Scientist: The target is the addiction module toxin RelE.

Target sequence: MLKQARKPIKWVGSTKRDLDAMPEDVKDVFGHAIDLAQAGGKHQDAKVMTGFGSAGVLEVVEDHQGDTFRAVYTVKFAGWVYVLHCFQKKSKSGIATPKPDMDVINIRLKAAKQDFEAWQAQQGARK

Starting binder: PEDLTDAEVVRQLIERFRNGERDPELFDIFLARLPEMEIPGDMTIGEVEVLEEIVAAMYAARAAQ

Computed backbone of the complex, before any changes:
Amino acid sequence: MLKQARKPIKWVGSTKRDLDAMPEDVKDVFGHAIDLAQAGGKHQDAKVMTGFGSAGVLEVVEDHQGDTFRAVYTVKFAGWVYVLHCFQKKSKSGIATPKPDMDVINIRLKAAKQDFEAWQAQQGARK
Amino acid sequence: PEDLTDAEVVRQLIERFRNGERDPELFDIFLARLPEMEIPGDMTIGEVEVLEEIVAAMYAARAAQ
């Protein structure tokens, strides 16, 4: 075995509760995608989100009985998987993420960055 | 308002919201800067959660207009 240690998850804001409220089949798909990210891999349907200035923000989309669900997470902060937003896209027009959901993702990405930097500072202080 | 630093925009937005004030102009400045904004290093995670609450409240207010 040559793989790195499995990355822990940080659920930003209400993401865990939001995911838990989704249909079981959707939760299974998103749980699997996050599990792959924890192991250092990438779900085949995960796509890089543009508009965040880096390639480290990923989205998985799952259609379920006419509804569309999305999970957004980042692996840009080494050693962690941050889950940023789990939501249902209410409009069927286009593939674009609604502006309010983009704003939530942006805010939570800043929170993840701050959390990661605080964790790094703690690790330095312990040494 | 537009000569405020990113940190000042965030702090004023939170402070006004906690006081029950809604400032659409300050909110628009915040949204315009958000993609490139740096969160101040002394800002707590709880303060970031308030930003999410502000966004939800301000979008709800706009939808009611």

Colleague: All structures and binding effects here are computed rather than measured.

Scientist: Does M37Q+Y59R in the binder tend to improve or spoil binding?

Colleague: It is predicted to spoil it badly. M37, in a loop, grazes target K110, while Y59 on helix 3 hydrogen-bonds to target K99 and D103 and rests against P100 and D103. The variant cannot be placed reliably, and either substitution could be responsible.

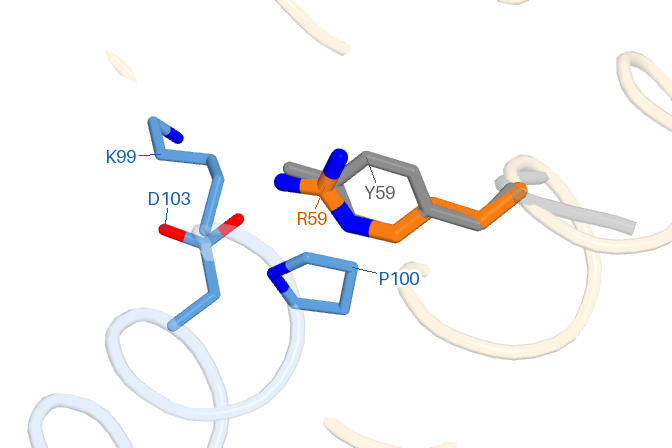
Y59R overlaid on the earlier pose, with the old side chain gray, the new one orange, and target K99, P100 and D103 blue. The close-ups each come from a single predicted structure, whose polar contacts are dashed; the text counts only contacts that most of the models share.

Scientist: Is complex formation favoured or disfavoured by E36W?

Colleague: Strongly disfavoured, in the prediction. E36 on helix 2 only brushes target K110, and no dependable complex emerges with tryptophan. Losing a negative charge near lysine may matter, but so faint a contact explains little.

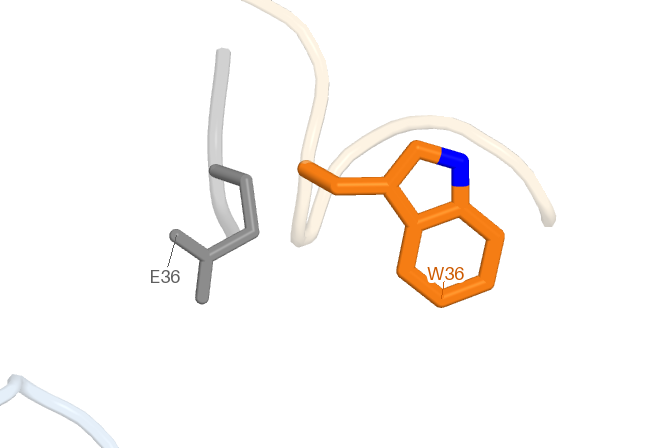
E36W, with no target residue near enough to draw.

Scientist: Is the effect of I39M+G41P on affinity positive, negative, or null?

Colleague: Positive, as modelled, so this becomes the best design so far. Both loop positions keep their roles: 39 lies against target K110, and 41 skims Q114. Elsewhere, binder V55 gains contact with target D103, while binder F30 leaves target I107. Proline may stiffen the loop, but neither substitution can be credited alone.

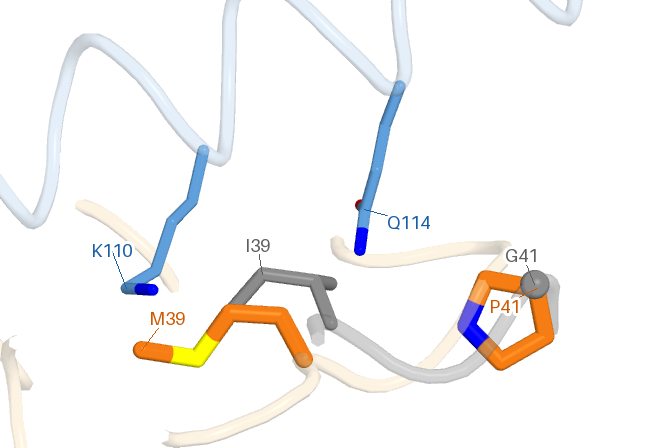
I39M+G41P beside target K110 and Q114.

Scientist: Does E52Y improve or spoil binding?

Colleague: It is expected to spoil it. E52 on helix 3 forms a salt bridge with target R108. Tyrosine still leans on that arginine but cannot pair with its charge, which probably explains the decline. Binder P35 also loses its backbone hydrogen bond to target K110.

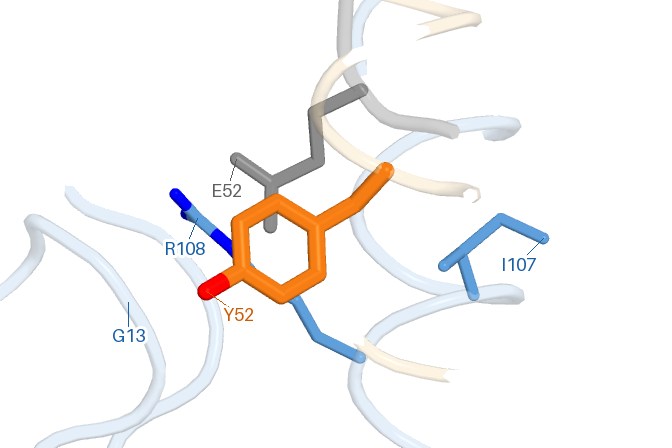
E52Y with target G13, I107 and R108.

Scientist: Does M37D favour or disfavour the complex?

Colleague: It heavily disfavours the modelled complex. In the best design so far, loop residue M37 makes a backbone hydrogen bond to target K110, and aspartate leaves no trustworthy arrangement. A short, charged side chain may disturb the loop's shape despite the lysine nearby.

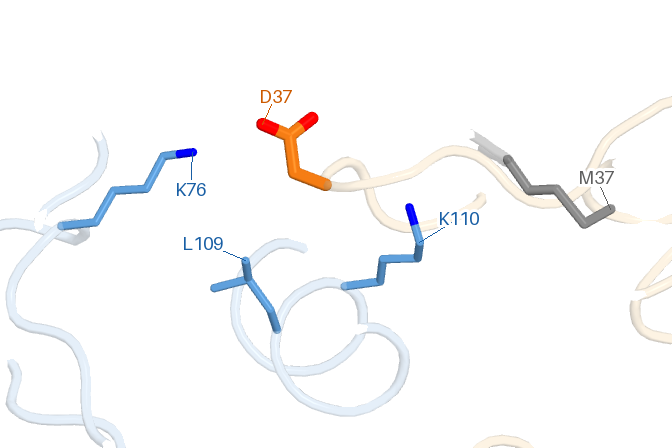
M37D overlaid on the earlier pose, with target K76, L109 and K110.

Scientist: Is P35L+P41Y positive, negative, or null for affinity?

Colleague: Sharply negative, by prediction. P35 on helix 2 has a backbone hydrogen bond to target K110, and P41 in the loop just reaches target Q114. The variant's placement is uncertain. Removing both prolines may loosen this stretch.

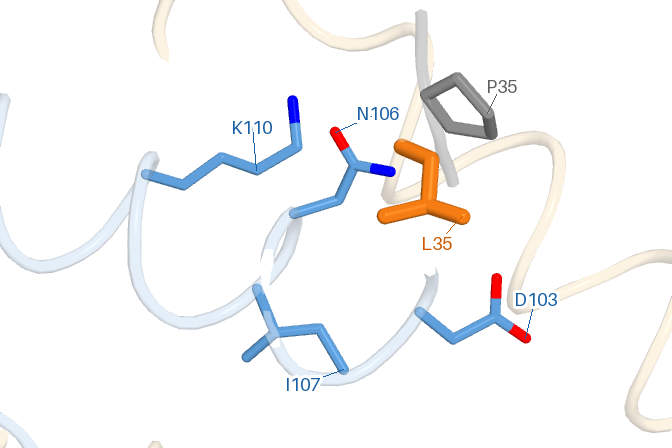
P35L with target D103, N106, I107 and K110.

Scientist: Does L34Q+P41S tend to help or harm binding?

Colleague: It does great harm to predicted binding. L34 on helix 2 nestles among target D103, N106, I107 and K110, with a backbone hydrogen bond to K110, whereas binder P41 hardly meets target Q114. The new contacts are unresolved. Polar glutamine plausibly suits that niche poorly, though serine may contribute.

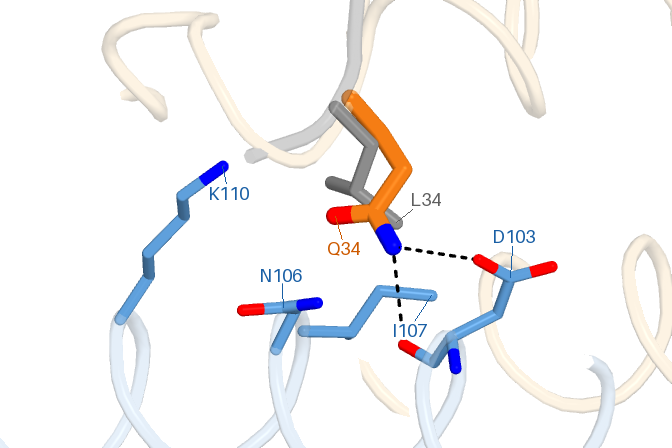
L34Q with target D103, N106, I107 and K110.

Scientist: Is complex formation favoured or disfavoured by M43S+Y59R?

Colleague: It is computed to be strongly disfavoured. Loop position 43 loses its backbone hydrogen bond to target Q114. Arginine at 59 keeps contact with target P100 and forms a salt bridge with D103, but gives up tyrosine's hydrogen bond and packing with K99. Binder V55 leaves target D103, while binder F30 and V48 meet target I107. The gains apparently cannot cover the losses.

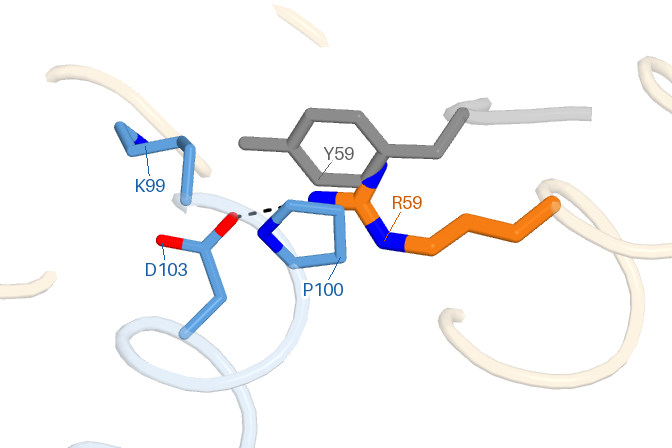
Y59R with target K99, P100 and D103.

Scientist: Is the effect of M43F+Y59L positive, negative, or null?

Colleague: Very negative for predicted affinity. These positions again anchor opposite ends of the site, at target Q114 and at K99 and D103, and the variant finds no convincing fit. Leucine lacks tyrosine's hydrogen-bonding hydroxyl, although phenylalanine could also upset the loop.

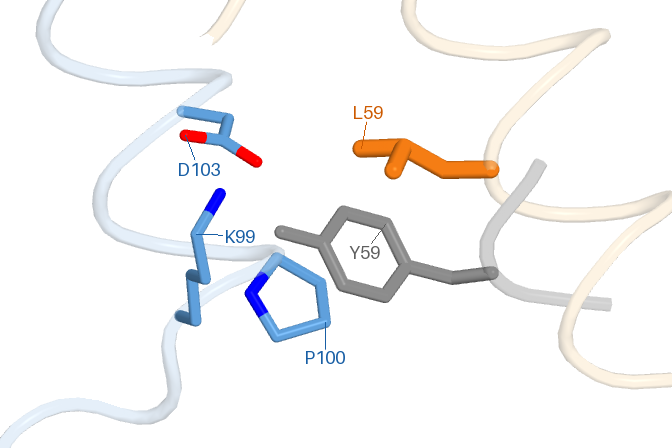
Y59L with target K99, P100 and D103.

Scientist: Does L31R+D42M improve or spoil binding?

Colleague: It improves modelled binding, and both substitutions carry forward. On helix 2, L31 only grazes target K99 and D103, whereas arginine settles against the acidic D103, albeit near the positive K99. Loop position 42 stays at the fringe of target Q114. Binder F30 and V55 gain contacts with target I107 and P100 respectively, while binder P40 loses a backbone hydrogen bond to target Q114. Arginine's reach may help, but its share is not isolated.

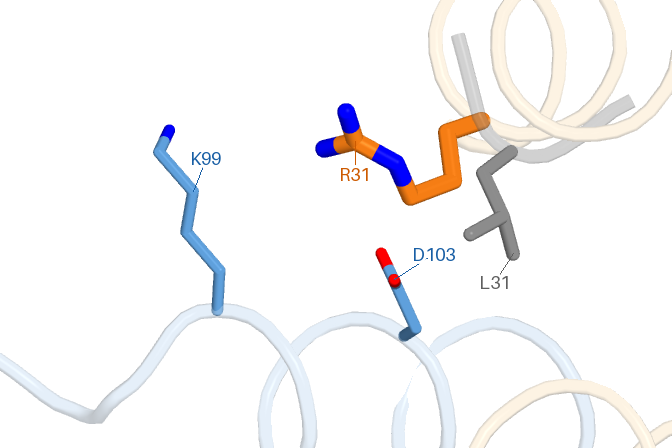
L31R with target K99 and D103.

Scientist: Is the complex favoured or disfavoured by F27Y+F30W?

Colleague: Greatly disfavoured, in the calculations. Both sit on helix 2, where F27 skims target D103 and F30 presses against target I107. The larger rings may crowd this face, but with no reliable structure that remains a guess.

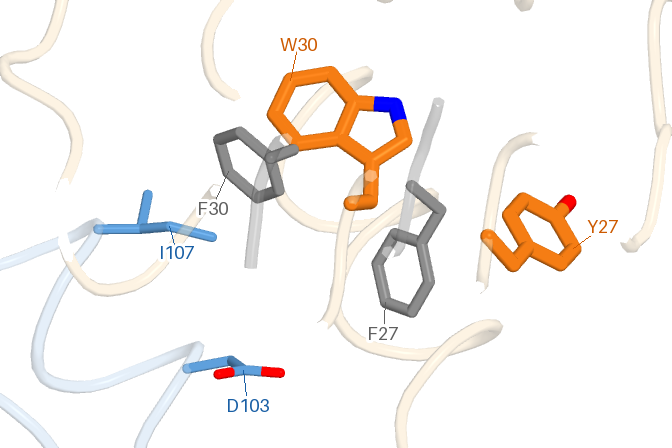
F27Y+F30W overlaid on the earlier pose, with target D103 and I107.

Scientist: Is F30L+P35N positive, negative, or null for affinity?

Colleague: The prediction is strongly negative. Helix 2 loses the ring that meets target I107 and the proline whose backbone bonds to target K110. Where the replacements would lie is unclear; reduced packing or added flexibility could be to blame.

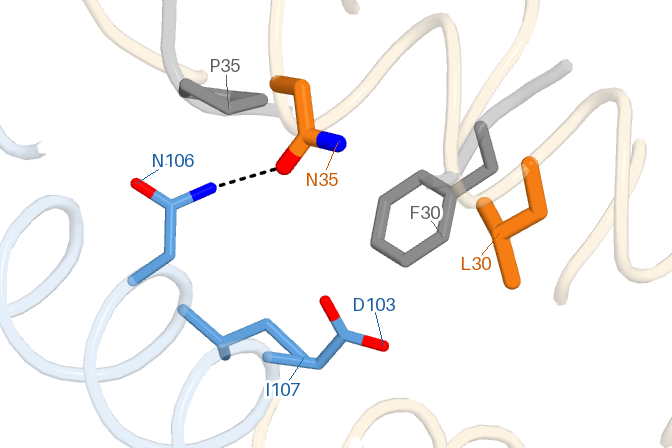
F30L+P35N with target D103, N106 and I107.

Scientist: Does M39W tend to improve or spoil binding?

Colleague: It is predicted to spoil it severely. Methionine in this loop lies along target K110, and tryptophan keeps that contact while adding I107. The contacts do not explain the drop, though a bulky ring might strain the loop.

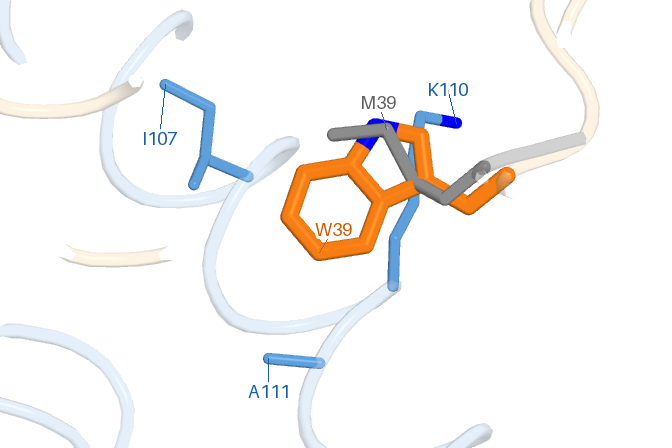
M39W with target I107, K110 and A111.

Scientist: Is complex formation favoured or disfavoured by V48Y?

Colleague: Strongly favoured, as computed, making this the best design so far. Valine on helix 3 contacts target A111. Tyrosine keeps that contact, extends to target K110 and Q114, and hydrogen-bonds to Q114. The small alanine probably leaves room for a ring whose hydroxyl can find a polar partner.

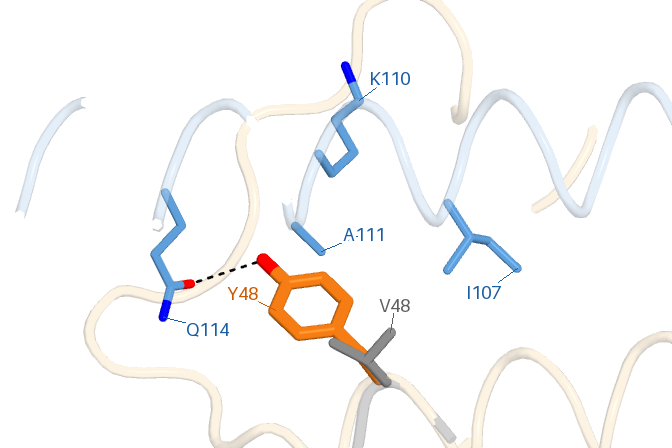
V48Y with target I107, K110, A111 and Q114.

Scientist: Is the effect of Y48V+Y59L positive, negative, or null?

Colleague: Deeply negative for expected affinity. Helix 3 gives up the tyrosines that hydrogen-bond to target Q114 and D103, and the binder has no well-defined position. The previous trial suggests that returning to valine is costly in itself, so leucine's share is uncertain.

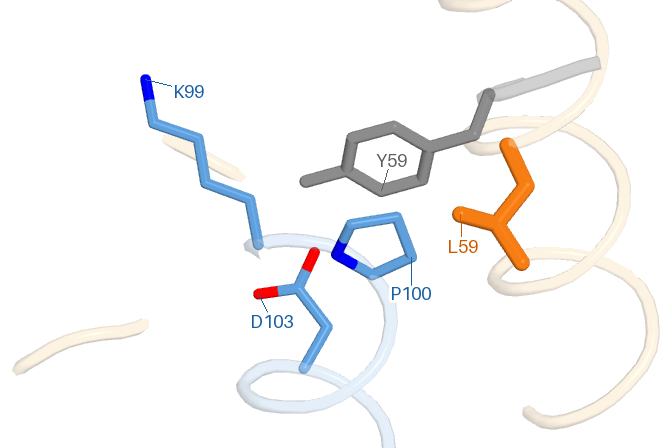
Y59L overlaid on the earlier pose, with target K99, P100 and D103.

Scientist: Does R31A improve or spoil binding?

Colleague: It seems to do neither in the prediction, so R31 stays. In the best design so far, this helix 2 arginine forms a salt bridge with target D103. Alanine scarcely reaches target K99 or D103, and binder L34 loses its packing against target K110. The salt bridge therefore looks dispensable.

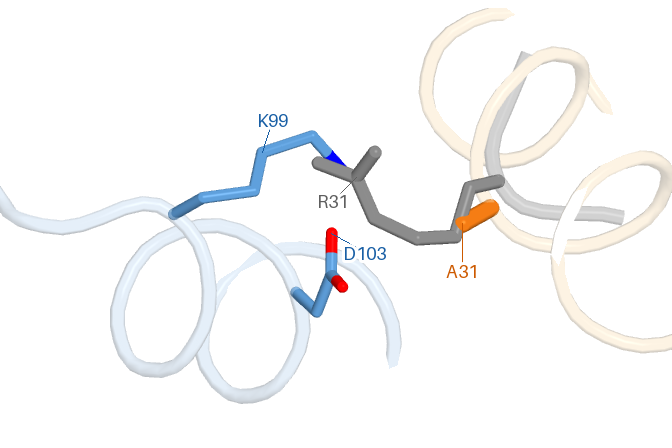
R31A with target K99 and D103.

Scientist: Which design ranks highest overall?

Colleague: The one carrying L31R+I39M+G41P+D42M+V48Y, predicted to bind far better than the start: PEDLTDAEVVRQLIERFRNGERDPELFDIFRARLPEMEMPPMMTIGEYEVLEEIVAAMYAARAAQ

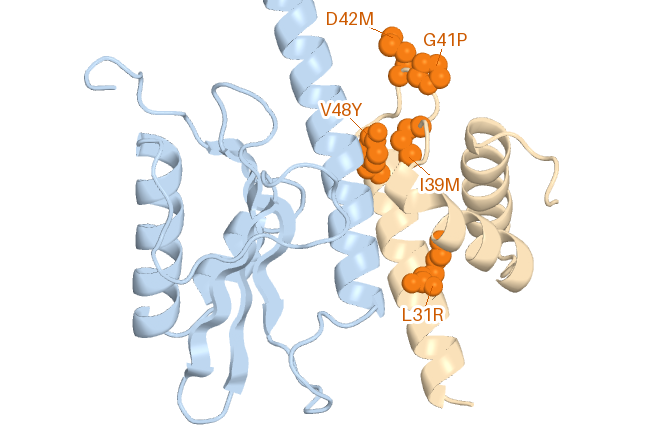
The final complex, with the target pale blue, the binder pale orange, and side chains that differ from the start as orange spheres.

Scientist: What does this target want from a binder?

Colleague: The predictions favour covering its helical face from K99 to Q114, with a tyrosine near each end. Binder Y48 spans target K110, A111 and Q114 and gives the clearest single gain. Binder Y59 meets target K99, P100 and D103; every variant replacing it fares far worse, though each carries a second substitution.

Between them, hydrophobic binder residues F30, L34 and L51 surround target I107, binder V55 rests against target D103, and the acidic binder E52 pairs with target R108. Backbone hydrogen bonds link binder L34, P35 and M37 to target K110, and binder M43 to target Q114, so preserving the loop's shape appears important.

Binder position 31 accepts either arginine or alanine. The predictions argue against tryptophan at 36 or 39, aspartate at 37, and trading the charge at 52 for tyrosine. Paired trials also suggest caution about replacing F30, L34 or the prolines at 35 and 41.